Researcher: This site offers a binder greasy, aromatic helix surfaces mixed with charged and polar groups. How do you cover the former without stranding the latter? The target is tubulin-specific chaperone D from Cactaceae, possibly a single domain, and the binder is a 93-residue minibinder.

Target: MQSHAAAFCAGVLDSIKVELKGSKDFSKLYSGIAILGFIASISEPVNTEAFAHLLSFLGHRYPKIRKASAEQVYLVLLQNGNLVSEDKMEKALEIISETCWEGGIEEAKQQRLQLYEIAGLDPGPILKSTSTIPSRDGDRKQAVSDENASYAALVESTGF

Starting binder: RRPRRRFFRRLFREYAGEDFSEEFAEAAAEFAENPRKEKFFEKTFPLIFRIFRRVISKFAEKNGGKISPDDYSEFFSFFIGLLFAIFRRFLRQ

Here is the predicted structure of the unmutated complex.
């Protein structure tokens, strides 16, 4: 009997949503993506909710974060065959691997919608709850800080 | 280099306690051999530990403000598993 595993994963998911909401800190965003991927890969029953939140970052305002999310989604799909139906898996992997996630945000959002549809997930509640731009300090595209740029370079050098 | 190995080994032992294993020690050694991965860990660990404390706090709130030593130990084991799953993604090579 797995008495507390589900409670742990649900608690982690709730906490990471709080930590990531409105965050401009790349260390939090990259770590959150990895944590969401972990939950989505192996943690029933919350894996579907974690996957839905991970997909939301495919349309994040920061191109580097969209790319990191896409890489994590790809790994999750390979590790958990239950998130999309078997007959739709090839299409999902194709969308992930062939979209330029660092390109235009509108194309990324369109491809993200296709992935929600393939997974049988309703993006409305998730995108509403993860609409993460704080009112004033996030209402414009933020220049990437030197620390965030350094952190992104670190992540890319490790293959994250 | 060897001081970094001892630092990470000590850190994992502190959090794992009696559950510390050679698998954890090998992960720590791999972080010590790659300064870039060590720097990533140093920036990420405070976040992950803060998340763990919130999970513990929310669980205790549902149980009258307390968490038993057995329940804490179980959540700690899950936390360590999460930590190592994250490390393995960064230690693939």
């Amino acid at each position: 009997m797995q008495s507390h595993a589900a409670a742990f994963c649900a608690g982690v998911l709730d906490s990471i949503k709080v930590e990531l909401k409105g965050s401009k800190d790349f260390s939090k965003l990259y770590s959150g993506i990895a944590i969401l991927g972990f939950i989505a890969s192996i943690s029933e029953p919350v894996n579907t909710e974690a996957f839905a939140h991970l997909l939301s970052f495919l349309g994040h305002r920061y191109p580097k974060i969209r790319k990191a999310s896409a890489e994590q989604v790809y790994l999750v799909l390979l590790q958990n065959g239950n998130l999309v139906s078997e007959d739709k898996m090839e299409k999902a992997l194709e969308i992930i691997s062939e979209t330029c996630w660092e390109g235009g945000i509108e194309e990324a959002k369109q491809q993200r919608l296709q992935l929600y549809e393939i997974a049988g997930l309703d993006p409305g509640p998730i995108l509403k709850s993860t609409s993460t731009i704080p009112s004033r300090d996030g209402d414009r595209k933020q220049a990437v800080s030197d620390e965030n740029a350094s952190y992104a370079a670190l992540v890319e050098s490790t293959g994250f | 280099r060897r001081p970094r190995r001892r630092f990470f080994r000590r850190l994992f032992r502190e959090y794992a306690g009696e559950d510390f294993s050679e698998e954890f020690a090998e992960a720590a050694a791999e972080f010590a051999e790659n300064p870039r991965k060590e720097k990533f860990f140093e920036k990420t660990f405070p976040l992950i530990f803060r998340i763990f404390r919130r999970v513990i706090s929310k669980f205790a709130e549902k149980n009258g403000g307390k968490i038993s030593p057995d329940d804490y130990s179980e959540f700690f084991s899950f936390f360590i598993g999460l930590l190592f799953a994250i490390f393995r993604r960064f230690l693939r090579q």

Modeller: That depends on each side chain's surroundings. All the complexes here are computer models, and the binding outcomes are predictions drawn from them, not measurements.

Researcher: I'm thinking about L82I for the binder. Worth it?

Modeller: Probably not; binding is predicted to fall sharply. Leu82, in the binder's fifth helix, packs against target Phe8 and Phe38, while the isoleucine design has no reliable docking position. Isoleucine branches closer to the backbone, which may fit poorly here.

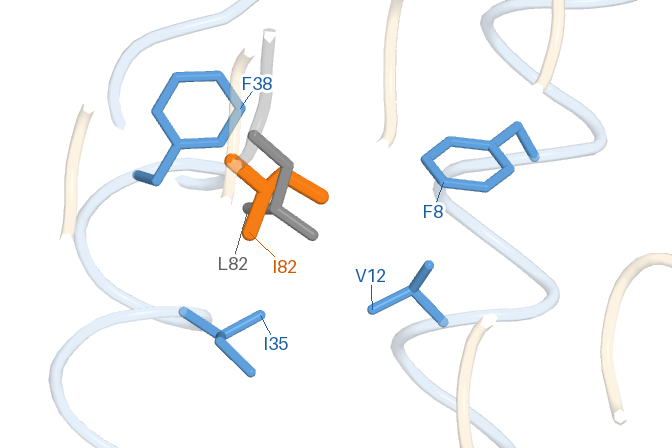
Binder replacement L82I near target Phe8, Val12, Ile35 and Phe38, with the old side chain gray, the new one orange and target residues blue. Throughout, dashed lines are the polar contacts of just the one model drawn; the text goes by what most predictions agree on, which may be fewer bonds.

Researcher: What consequence does K58V have?

Modeller: Predicted binding becomes much weaker. Lys58, in the binder's fourth helix, only grazes target Asp14, and valine makes no lasting contact. Elsewhere, binder Lys43 loses its salt bridge to target Glu147, and packing on target Tyr151 and Lys28 diminishes. The local contact hardly explains so large a fall.

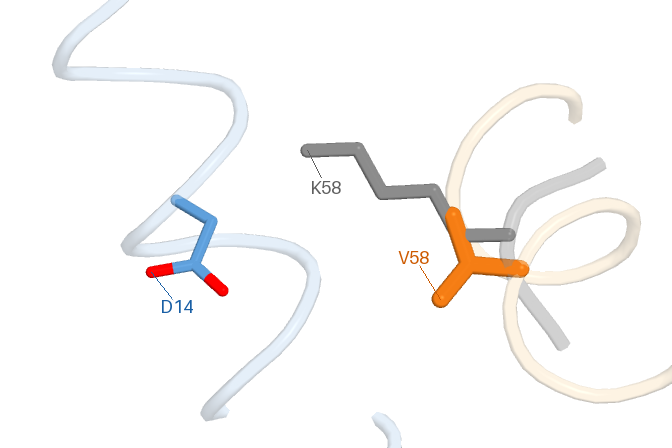
K58V beside target Asp14.

Researcher: Would I48K bind more weakly than the best design so far, or more strongly?

Modeller: Far more weakly, most likely. Ile48, also in the fourth helix, has no stable target contact, yet with lysine the complex cannot be placed confidently. Lost contacts don't explain that; the charge may land somewhere poorly hydrated.

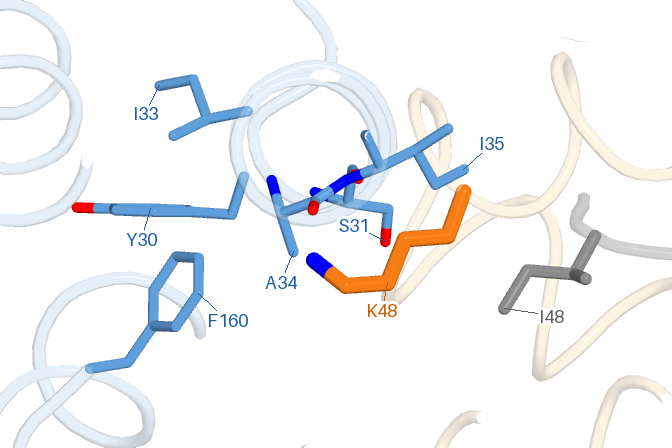
I48K laid onto the earlier pose, near target Tyr30, Ser31, Ile35 and Phe160.

Researcher: Is F40L worth making?

Modeller: Not for binding; little change is expected. In the binder's third helix, Phe40 rests on target Tyr151 and Val155, while leucine rests on Tyr151 and Leu154. Binder Lys43's salt bridge goes, but one nonpolar side chain apparently substitutes for another. We keep the starting design.

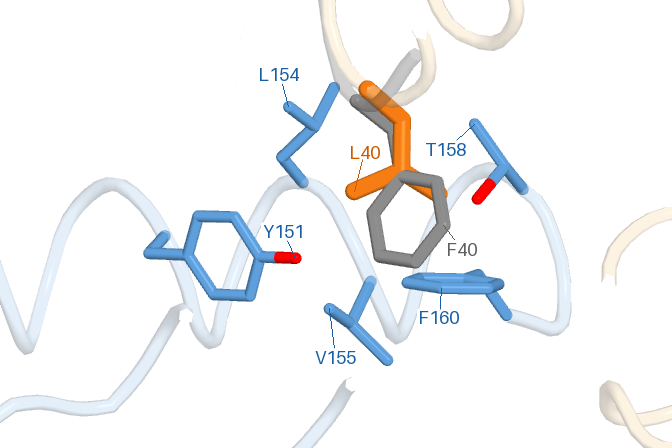
F40L with target Tyr151, Leu154 and Val155.

Researcher: What does D71V do?

Modeller: Predicted binding becomes stronger. Asp71, in the binder's fifth helix, packs on target His4 and hydrogen-bonds to it; valine keeps only the packing. Binder Ile48 also gains contact with target Ile35, though the Lys43 salt bridge is lost. Valine may help by sparing the cost of stripping water from a carboxylate. This is now the best design so far.

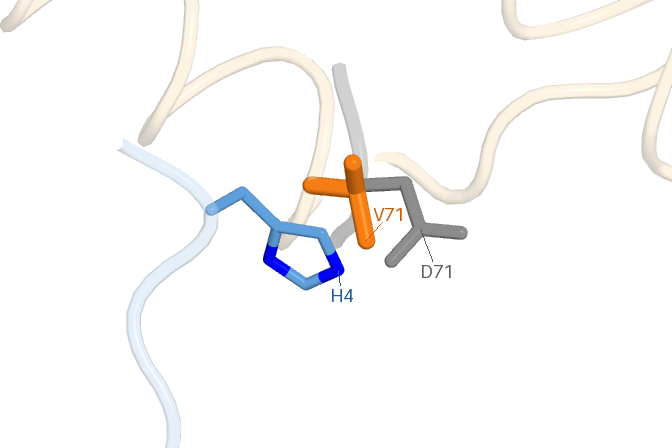
D71V against target His4.

Researcher: With F90L added, is binding weaker or stronger?

Modeller: Probably neither; roughly equal. Near the end of the binder's fifth helix, Phe90 packs on target Val155 and Phe160. Leucine packs on Tyr30 and Ala34 instead, keeping the backbone hydrogen bond to target Thr158. It looks like an even trade, and the replacement is not kept.

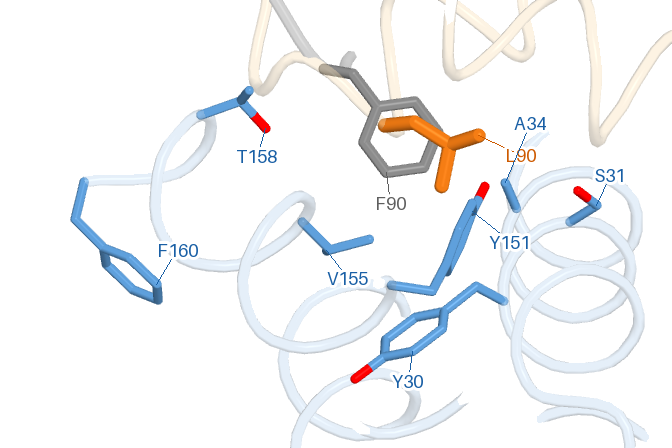
F90L among target Tyr30, Ala34, Val155, Thr158 and Phe160.

Researcher: Is L82I worthwhile with Val71 in place?

Modeller: Probably not; binding is predicted to fall. Here Leu82 touches target Phe38, and isoleucine adds Phe8 and Val12, but binder Phe90 loses its hold on target Thr158 and Phe160. Both designs with this replacement suggest that leucine's shape suits the position better, even when isoleucine touches more.

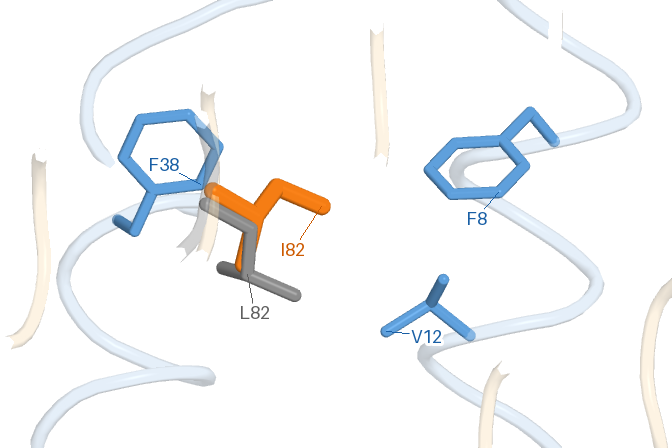
L82I with target Phe8, Val12 and Phe38.

Researcher: What follows from F79R?

Modeller: Much weaker predicted binding. Phe79, in the binder's fifth helix, packs against target Phe8, which arginine scarcely reaches. The binder shifts, and its third helix loses contacts with target Tyr151. A charged group is probably a poor substitute for the ring in this nonpolar setting.

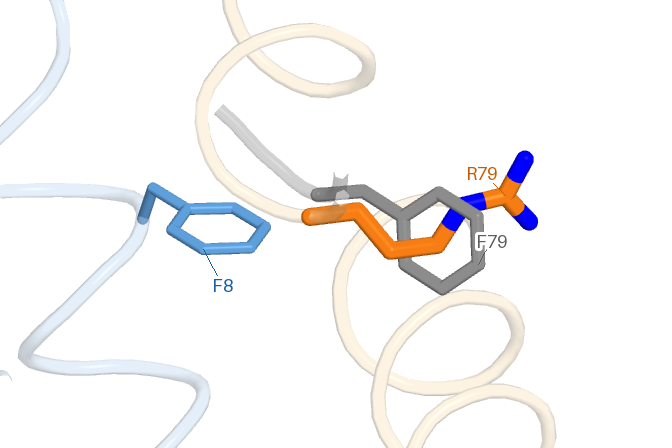
F79R beside target Phe8.

Researcher: Would F75W, F79I, L82Q and R92N together weaken or strengthen binding?

Modeller: Weaken it greatly, most likely, with no dependable pose. All lie in the binder's fifth helix. Phe75 originally covers target His4 and Phe8, Phe79 meets Phe8, Leu82 meets Phe38, and Arg92 just brushes Thr158 and Gly159. Reshaping that greasy face and adding a polar amide to it may spoil the fit, but no single replacement can be blamed.

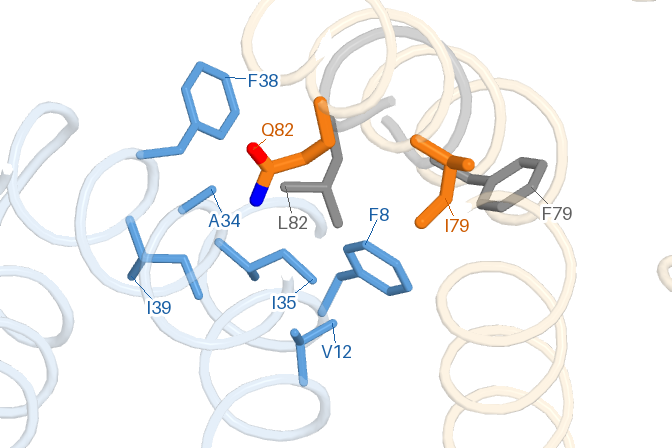
L82Q and F79I near target Phe8, Val12, Ile35 and Phe38.

Researcher: I'm considering T44H, G81R, R89V and F90L together. Worth it?

Modeller: Probably, yes. A gain in binding is predicted, with the binder repositioned. In its third helix, His44 hydrogen-bonds to target Ser150, whereas threonine bonded to Tyr151. In its fifth, Arg81 packs on target Phe38, which glycine barely reached. Val89 trades arginine's contacts with target Gln72, Leu75 and Phe160 for Tyr30 and Ala34, and Leu90 leaves Val155 and Phe160 for Tyr30 and Tyr151. Binder Arg92 gains a salt bridge to target Glu71.

Better nonpolar coverage may explain it, but the credit belongs to the group; F90L alone made little predicted difference. All four join Val71 in the best design so far.

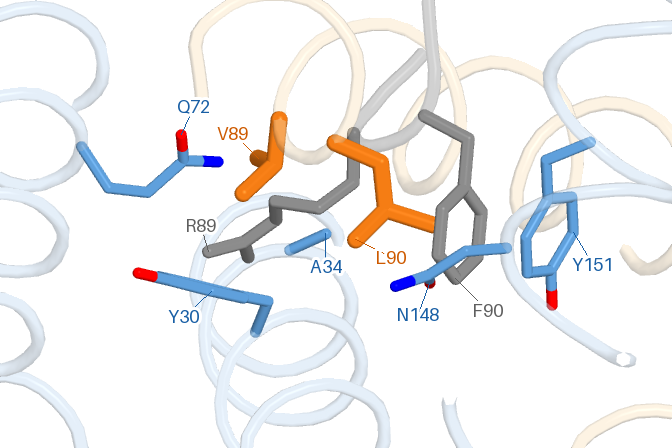
R89V and F90L near target Tyr30, Ala34, Gln72 and Tyr151, with the old binder laid onto the new pose.

Researcher: What is the effect of F12L, F59M, A85K and R92K?

Modeller: Predicted binding becomes far weaker, and the docking is uncertain. Before replacement, Phe12 in the binder's first helix packs on target Thr158 and Phe160, Phe59 on His4 and Ala7, and Ala85 on Phe38, while Arg92 pairs with Glu71. Losing aromatic rings or crowding target Phe38 with lysine could each contribute.

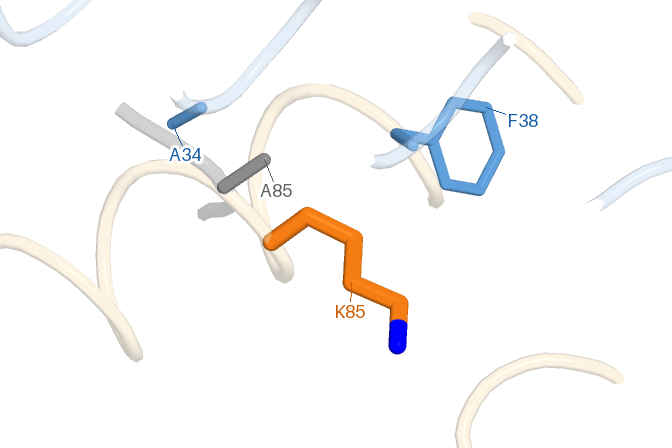
A85K near target Ala34 and Phe38.

Researcher: Weaker or stronger with R9N, F12T, R54H and I86Y?

Modeller: Much weaker, most likely, and the binder shifts. Its first helix lets go of target Ser157, Thr158 and Phe160. His54 merely skims target Ser15, losing arginine's hydrogen bond there and its salt bridge to Glu19. Tyr86 hydrogen-bonds to target Ser31 but gives up isoleucine's packing on Ala34, Ile35 and Tyr151. The ring may be too bulky, though these effects cannot be separated.

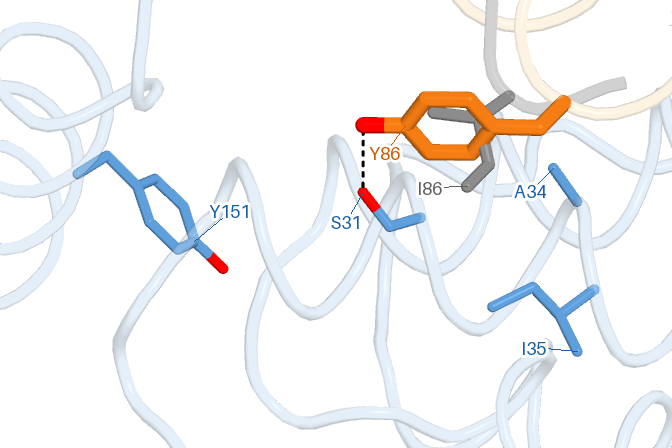
I86Y with target Ser31, Ala34, Ile35 and Tyr151.

Researcher: Is I86V alone worth making?

Modeller: Probably, yes; stronger binding is expected. In the binder's fifth helix, valine retains target Ser31, Ala34 and Ile35 while releasing Tyr151. Binder Pro35 and Ile67 gain packing on target Val155 and Leu154, and binder Arg36 pairs with target Glu156. The smaller side chain may let the surfaces settle together. This becomes the best design so far.

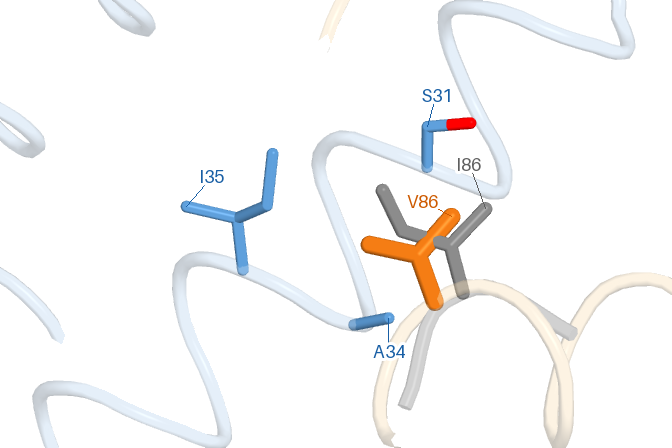
I86V against target Ser31, Ala34 and Ile35, with the old binder laid onto the new pose.

Researcher: What happens with L47D, I51T, G65Q and V86L?

Modeller: Predicted binding weakens greatly, leaving no trustworthy pose. In the binder's fourth helix, Leu47 originally packs on target Glu19 and Lys28, and Ile51 on Val12, Ser15 and Ile16. Binder loop residue Gly65 only brushes target Leu154 and Ser157. Aspartate might repel Glu19, threonine offers less nonpolar surface, and leucine may crowd Val86's niche, but none is tested alone.

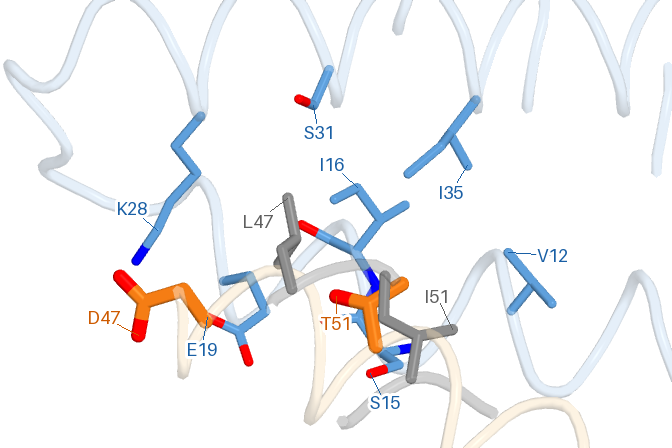
I51T and L47D laid onto the earlier pose, near target Val12, Ser15, Ile16, Glu19 and Lys28.

Researcher: Would F79Y bind more weakly or more strongly?

Modeller: More weakly, most likely. Binder Phe79 now only grazes target Phe8, whereas tyrosine packs against it, and contacts appear elsewhere, so the contacts don't explain the fall. Taken with the arginine design, it suggests that this position tolerates polar groups poorly.

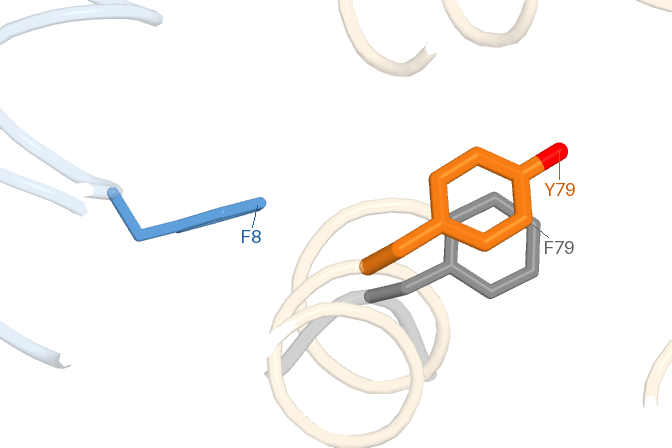
F79Y beside target Phe8.

Researcher: Which design is best overall?

Modeller: The one carrying T44H, D71V, G81R, I86V, R89V and F90L. It is predicted to bind far better than the starting design, with a confidently modelled interface.

Final binder: RRPRRRFFRRLFREYAGEDFSEEFAEAAAEFAENPRKEKFFEKHFPLIFRIFRRVISKFAEKNGGKISPDVYSEFFSFFIRLLFAVFRVLLRQ

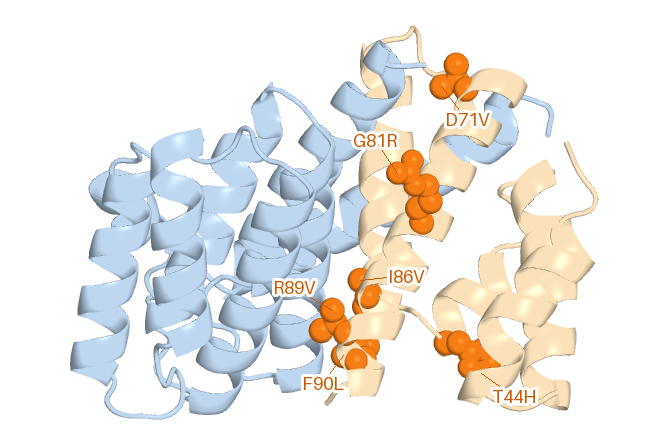
The final complex, with the target pale blue, the binder pale orange and side chains that differ from the start as orange spheres.

Researcher: So what does this target want from a binder?

Modeller: The predictions favor a nonpolar face built from the binder's fourth and fifth helices. Binder Ile51, Val55, Phe75, Phe78 and Leu82 cover the target patch around Phe8 and Val12, with Leu82 also reaching Ile35 and Phe38. Small nonpolar side chains suit binder position 71, beside target His4, and positions 86 and 89, around target Ala34. Binder Arg50 and Arg54 pair with target Glu19, and Arg36 with Glu156, while binder Pro35, Ile56 and Ile67 pack along the target's stretch from Tyr151 to Val155.

The predictions argue against isoleucine at binder position 82, lysine at 48, valine at 58, and arginine or tyrosine at 79. Less certainly, they discourage bulk at 85 and 86. Fit appears to matter more than simply touching more of the target.